# Side-chain changes at the interface of a minibinder with a DUF6881 protein

The target is a bacterial DUF6881 domain-containing protein, and the sequence used here may represent one domain of it. The binding site consists largely of loops and helical segments, and presents both polar and nonpolar groups.

Target sequence: MESDIEYIQLFMEYESDDMPVVYFYEVDLKDNRFALREMEIFADRTVKIENDLYRDVIEVCPIPTVDEFNAKVWGEGFYATIISREEFDEIWNTRIYCGSLAAV

Starting minibinder, 89 residues: ERKKVDMEVLVAAQGRPGYIEFTPNFGVLVEDGKVTVFAVQEEDGRPVAYASTFNVTESAVERLIMLAEWHGAPDVAAIRRRLEELKRR

The two are predicted to dock like this:
């Protein structure tokens, strides 16, 4: 059932060539809210697909809910919203992101 | 969600039978179907401990093994055996 998976778009306000400005998470609600897939969007709209989701011991963590992100549990520069599977999969399969690079 | 914890919380965890050290700077405590990952980072010249807690599942074990391998833990096979043993309890 689709209610077992949540798709999150996360905007990061910091502008740096070295850092993603948008993150996408596919979140397993039945398994600790661990990310199943992740995409990173850079300021030049480069799409990076991550196969290793936890590279730092601190990042072996459940993905926060949208409400938690928007309450700034990861910091002031993050803003999150729910998206559809179709929206996530289109970007995942095409490697093309035409959406916003910053929160409204 | 990671949370800052007092270093005394980490020291207490290290003394429990369910504690597994991956490296000097991080390890895990497995108790009551949950795992708590502890990490130590330096902030302003002082050690600061962080913790994150989640359920012990098969995928959690695999993620912890990937973490152990990524950071060069000396005996990943022993870590896997211990995690599987503690998961069964």
């Amino acid at each position: 059932m689709e209610s077992d998976i949540e798709y999150i778009q996360l905007f990061m306000e910091y502008e740096s060539d070295d850092m993603p400005v948008v993150y996408f998470y596919e979140v397993d609600l039945k398994d600790n809210r661990f990310a199943l897939r992740e995409m990173e969007i850079f300021a030049d709209r480069t799409v990076k697909i991550e196969n290793d989701l936890y590279r730092d011991v601190i990042e072996v963590c459940p993905i926060p809910t949208v409400d938690e992100f928007n309450a700034k549990v990861w910091g002031e520069g993050f803003y999150a919203t729910i998206i559809s599977r179709e929206e996530f999969d289109e970007i995942w399969n095409t490697r093309i992101y035409c959406g916003s690079l910053a929160a409204v | 969600e990671r949370k800052k914890v007092d270093m005394e919380v980490l020291v207490a965890a290290q003394g429990r039978p369910g504690y597994i050290e991956f490296t000097p700077n991080f390890g895990v405590l497995v108790e009551d179907g949950k795992v708590t990952v502890f990490a130590v980072q330096e902030e302003d010249g002082r050690p600061v401990a962080y913790a994150s807690t989640f359920n012990v599942t098969e995928s959690a074990v695999e993620r912890l093994i990937m973490l152990a391998e990524w950071h060069g833990a000396p005996d990943v096979a022993a870590i896997r055996r211990r995690l599987e043993e503690l998961k069964r309890r």

Initially, binder strands and the second binder helix lie against target F34, V57, I58 and V60, with hydrogen bonds to target D31, N32, A35, Y54 and R55. Each design makes one change to the reference, meaning the best binder so far. All structures and binding effects come from computation rather than experiment.

## 1. A to L at position 60

Following the change of A to L at position 60, the complex shows impaired predicted binding. Binder A60, in the second helix, rests against target F34. The leucine variant cannot be placed reliably, so crowding by the larger side chain is only an inference.

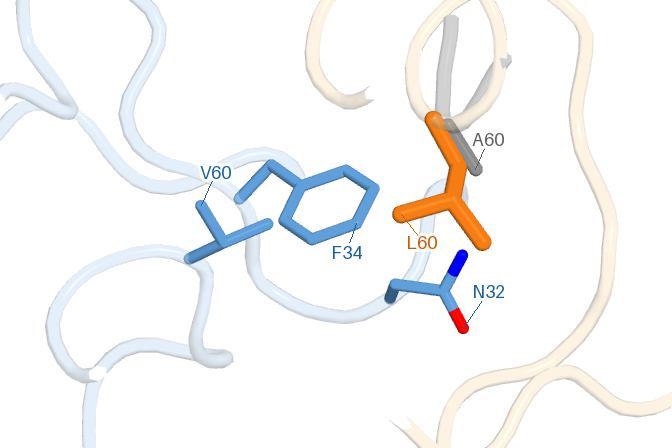
A to L at position 60, overlaid on the reference pose, with the old side chain gray, the new one orange and target N32, F34 and V60 blue. The close-ups each come from a single predicted structure, whose polar contacts are dashed; a bond that most other predictions lack is treated as absent in the text.

## 2. H to T at position 71

Changing H to T at position 71 leaves the modelled interaction about as strong as before. Binder H71, in the second helix, hydrogen-bonds to the backbone of target R55, whereas threonine only grazes target W74. The binder also sits differently, which complicates the comparison. The starting design remains the reference.

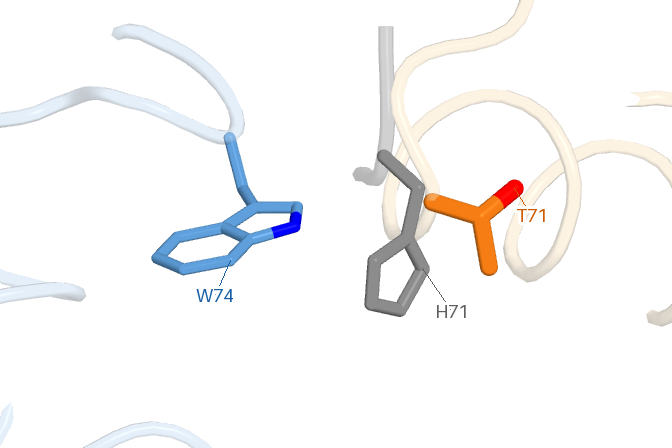
H to T at position 71 beside target W74, with the old binder overlaid on the new pose.

## 3. R to M at position 2

For predicted binding, R to M at position 2 is beneficial. In the binder's N-terminal loop, arginine lies against target I58, while methionine meets target V57 and C61, nonpolar residues that plausibly suit an uncharged, flexible chain. Neighbouring binder E1 gains a backbone hydrogen bond with target P62 and contact with target W74, although binder R63 loses its bond to target Y54. This design becomes the reference.

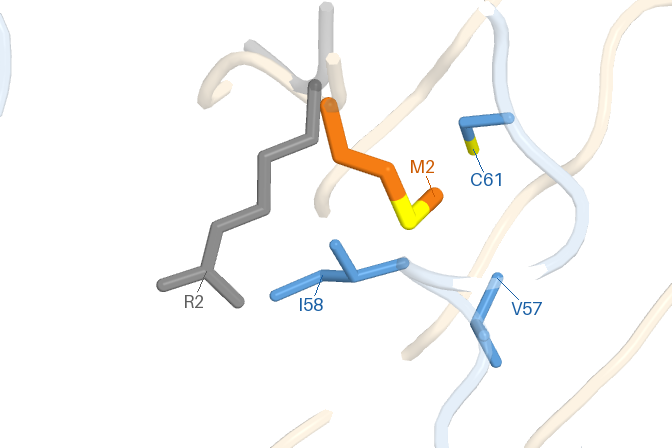
R to M at position 2, with target V57, I58 and C61.

## 4. E to L at position 1

When E to L at position 1 is evaluated, the prediction is neutral. Leucine keeps the backbone bond to target P62 and the contact with W74, adds target P64, and removes a negative charge near target E68. These apparently helpful differences bring no clear gain, and glutamate stays.

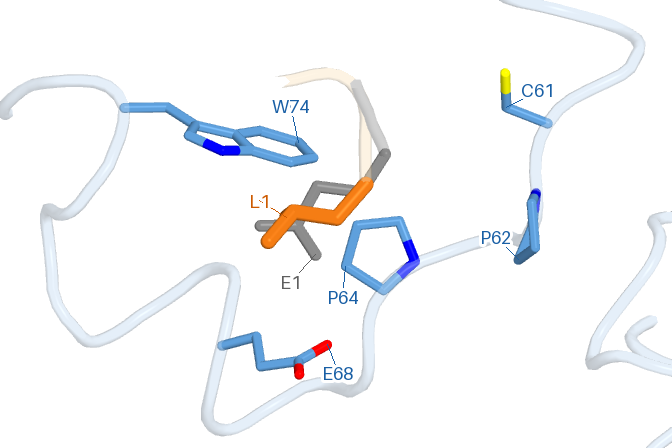
E to L at position 1, with target P62, P64, E68 and W74.

## 5. W to E at position 70

After W to E at position 70, computed binding is essentially unchanged. Binder W70, in the second helix, leans on target Y54 and R55. Glutamate retains only R55 and approaches the like charge of target D52, suggesting that the aromatic ring contributes little. The change is not kept.

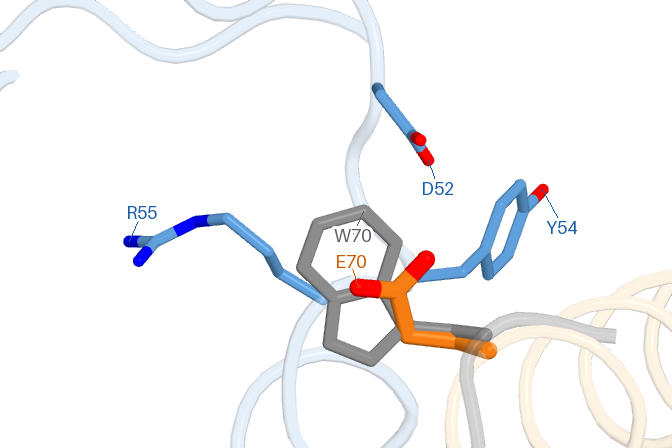
W to E at position 70, with target D52, Y54 and R55.

## 6. H to D at position 71

The main point about H to D at position 71 is that it scarcely alters predicted affinity. Histidine touches target R55 and bonds to its backbone, whereas aspartate finds no lasting partner, and binder W70 loses target Y54. As in design 2, the histidine's hydrogen bond appears dispensable. The reference stands.

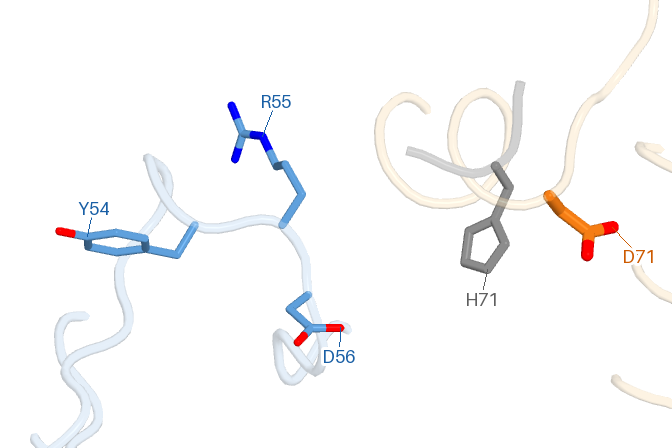
H to D at position 71, with target Y54, R55 and D56.

## 7. A to W at position 39

For modelled binding, A to W at position 39 is inconsequential. Alanine, on the binder's third strand, only brushes target V57, while tryptophan makes fuller contact with it. There seems to be room for bulk here but little reward, and alanine is retained.

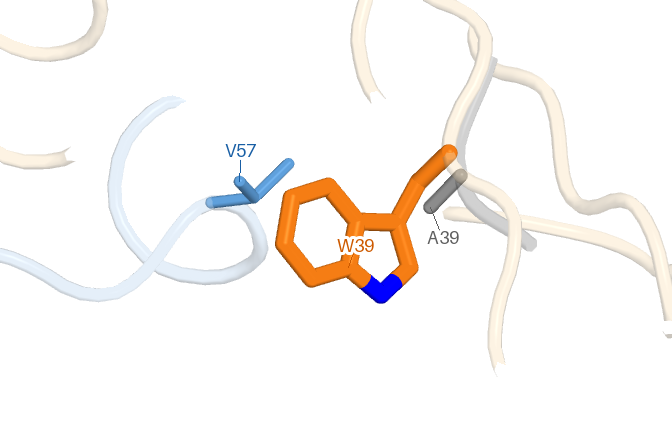
A to W at position 39, with target V57.

## 8. A to M at position 60

The prediction for A to M at position 60 is strongly unfavorable. Alanine sits against target F34, but the methionine variant has no dependable bound arrangement from which to read contacts. The space may be too tight even for a flexible chain, and the change is discarded.

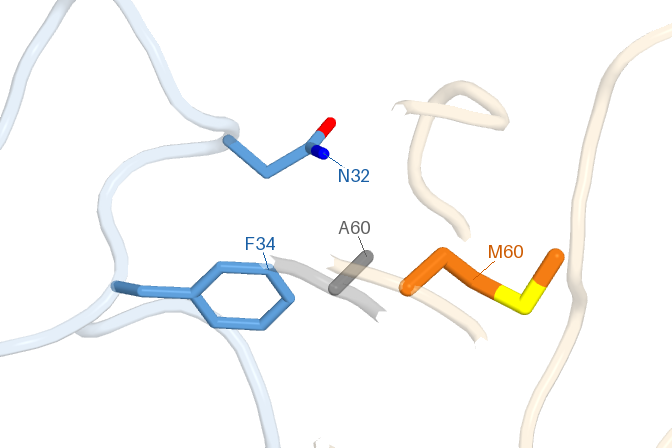
A to M at position 60, with target N32 and F34.

## 9. E to F at position 1

Following E to F at position 1, the complex shows improved predicted binding. Phenylalanine preserves the backbone bond to target P62 and the contact with W74, and extends to target I63, P64, F69 and F78. Binder K3 also comes to rest on target W74. Since leucine removed the same charge without benefit, the gain probably comes from the ring reaching into this hydrophobic, aromatic cluster. The new reference carries both F1 and M2.

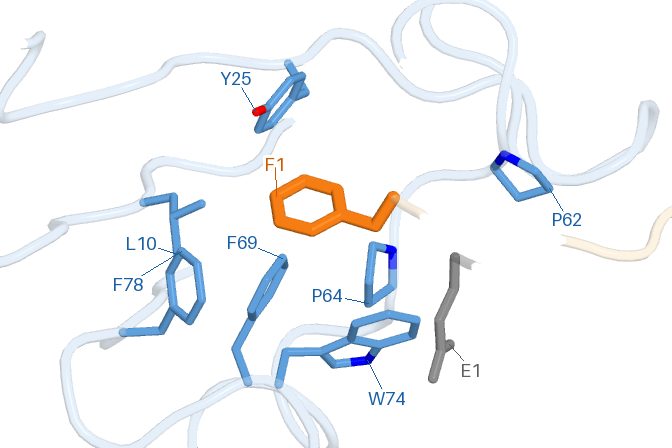
E to F at position 1, with target P62, P64, F69, W74 and F78.

## 10. S to F at position 52

Changing S to F at position 52 weakens the modelled interaction. Serine, on the binder's fourth strand, touches target C61, and phenylalanine adds target V57, V60 and P62. However, binder F1 loses its backbone bond to target P62 and its contacts with I63 and F78. The added ring may dislodge the binder's N-terminus, and serine stays.

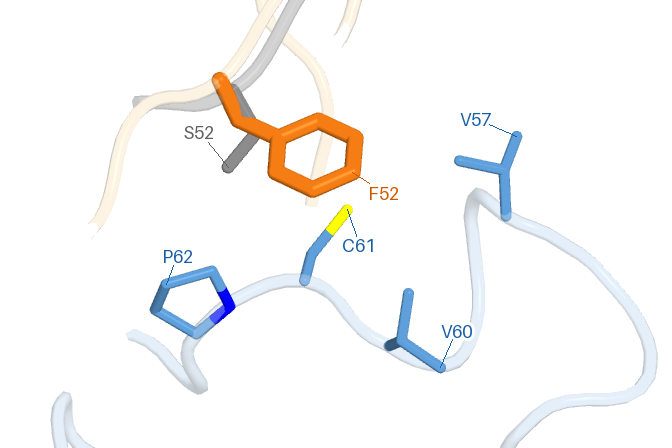
S to F at position 52, with target V57, V60, C61 and P62.

## 11. A to Y at position 60

For computed binding, A to Y at position 60 is harmful. Tyrosine gives up alanine's contact with target F34 and forms no stable replacement. Binder F1 exchanges target F78 for target M12 and E59, including a hydrogen bond to the latter, and binder M2 loses target C61. Bulk here seems to disturb other parts of the interface, and the reference is unchanged.

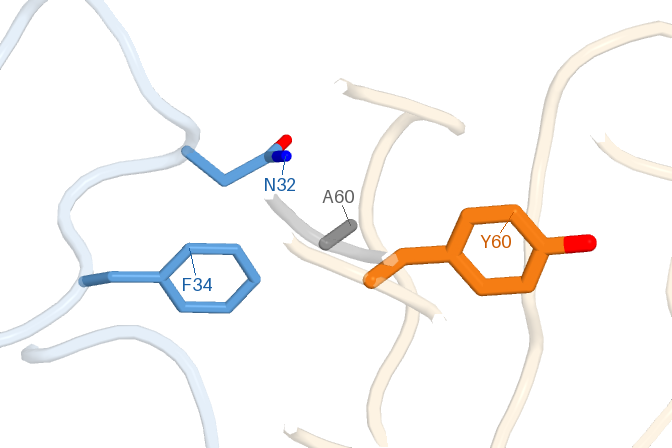
A to Y at position 60, with target N32 and F34.

## 12. F to V at position 1

On evaluation, F to V at position 1 is predicted to be unfavorable. Valine holds the backbone bond to target P62 and still touches P64 and W74, but misses I63, F69 and F78. Binder K3 also leaves target W74. Hydrophobicity without sufficient reach appears inadequate, and phenylalanine is retained.

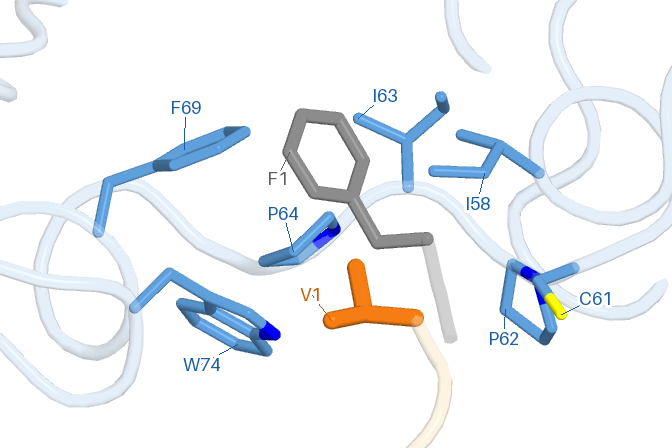
F to V at position 1, with target P62, I63, P64, F69 and W74.

## 13. A to L at position 60

With A to L at position 60, now made alongside binder F1 and M2, predicted binding is greatly impaired. Leucine contacts target F34 just as alanine does, while binder S52 loses target C61. The contacts alone do not explain so large a penalty, though a strained fit would agree with the other variants here. Alanine stays.

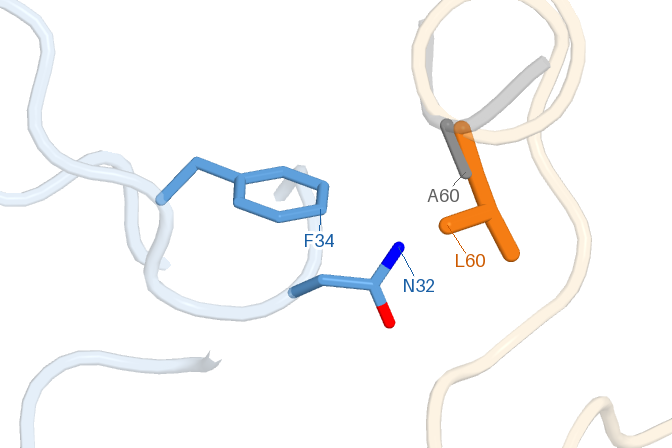
A to L at position 60, with target N32 and F34.

## 14. W to V at position 70

The change of W to V at position 70 leaves expected affinity much as it is. Tryptophan lies against target R55, whereas valine only skims target Y54 and R55, and binder L67 picks up target D56. As with glutamate, losing the ring seems to cost little. The change is not carried forward.

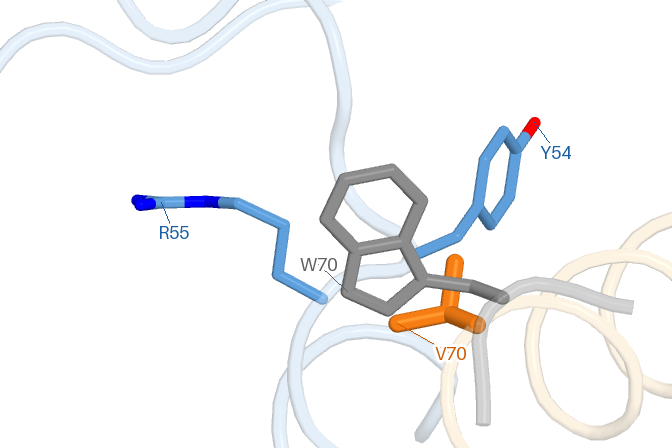
W to V at position 70, with target Y54 and R55.

## 15. R to Y at position 63

For predicted binding, R to Y at position 63 is detrimental. From the second binder helix, arginine contacts target F34 and V60 and hydrogen-bonds to the backbone of target A35. Tyrosine touches target V60 and C61 but lacks that bond. Binder S59 gains target F34, yet binder M2 and S52 lose target C61 and binder F1 loses target F78. Both the missing bond and the disturbed packing may contribute, and arginine is kept.

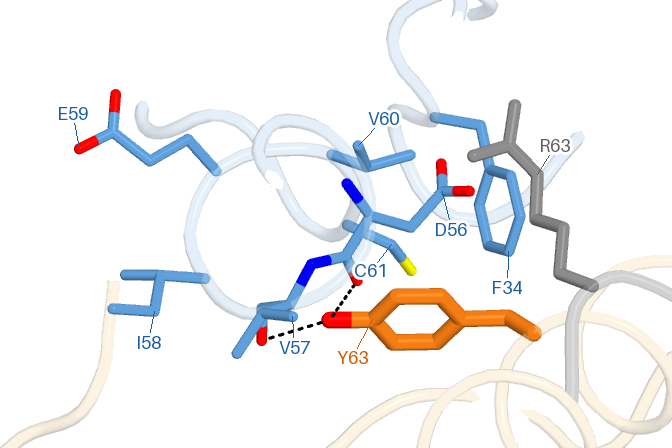
R to Y at position 63, with target F34, V60 and C61.

## 16. F to D at position 1

The computed verdict on F to D at position 1 is unfavorable. Aspartate maintains the backbone bond to target P62 and contact with P64, but loses the rest of the hydrophobic cluster and places a negative charge near target E68. Binder K3 loses target W74 too. Lost packing is the likely cause, perhaps aggravated by repulsion, and the reference stands.

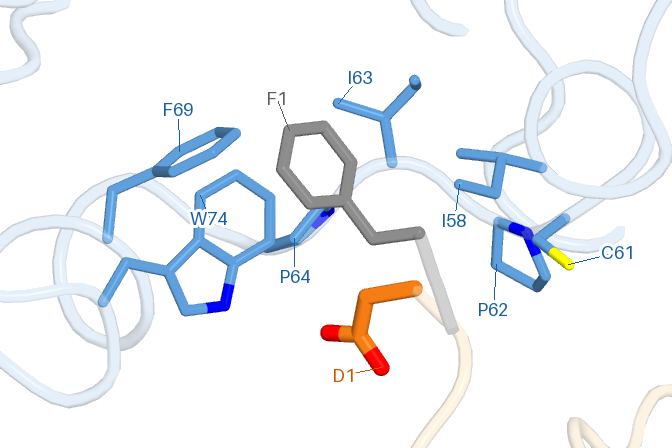
F to D at position 1, with target P62, I63, P64, F69 and W74.

## 17. N to V at position 55

Following N to V at position 55, modelled binding is about the same. This residue on the binder's fourth strand bonds to target N32 through its backbone, which valine also does. That probably explains the tolerance, and asparagine remains.

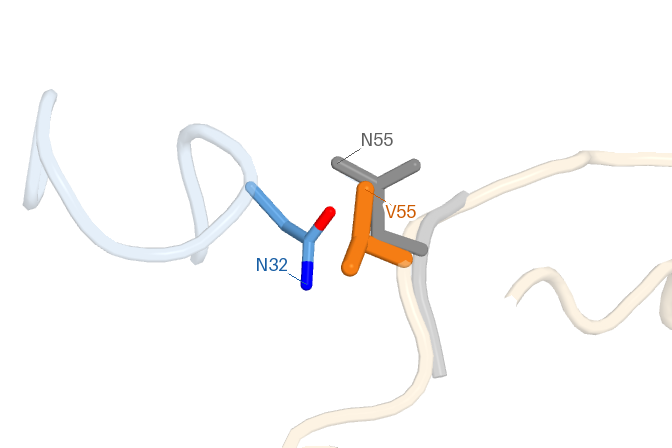
N to V at position 55, with target N32.

## 18. F to I at position 26

Changing F to I at position 26 strengthens the predicted interaction. Both side chains reach target V57 from the binder's second strand, but with isoleucine, binder A39 also settles against that valine. The smaller, branched residue may let the sheet fit more closely, although the contacts offer only a partial explanation. This design becomes the reference.

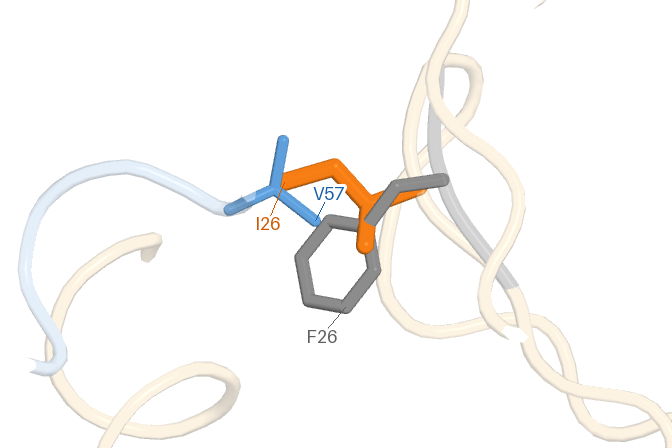
F to I at position 26, with target V57.

## The resulting binder and the target's preferences

Design 18 is the best overall, combining E to F at position 1, R to M at position 2 and F to I at position 26. Its predicted binding is far better than that of the starting design, and its interface is modelled with confidence.

Final sequence: FMKKVDMEVLVAAQGRPGYIEFTPNIGVLVEDGKVTVFAVQEEDGRPVAYASTFNVTESAVERLIMLAEWHGAPDVAAIRRRLEELKRR

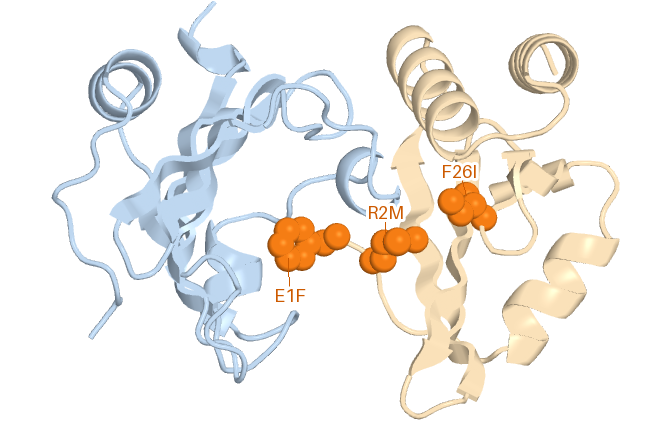
The whole final complex, with the target pale blue, the binder pale orange and side chains that differ from the start as orange spheres.

The predictions favor a nonpolar binder N-terminus. At position 1, phenylalanine reaches target I63, P64, F69, W74 and F78 while its backbone bonds to P62, and the aliphatic and acidic alternatives tried fall short. Around target V57, methionine is preferred to arginine at binder position 2, and isoleucine to phenylalanine at position 26.

Beside target F34, the predictions favor a small residue at binder position 60, where leucine, methionine and tyrosine all fare worse than alanine. They also prefer arginine to tyrosine at position 63, where it combines packing with hydrogen bonds to the target backbone. Binder F54 and L67 supply further packing, and binder T57 and S59 bond to target D31, but their importance is untested.

Binder positions 39, 55, 70 and 71 tolerate the substitutions tried. The changes to avoid, according to the predictions, are added bulk at position 60, a short or acidic residue at position 1, and rings at positions 52 or 63 that gain local contacts at the expense of the N-terminal ones.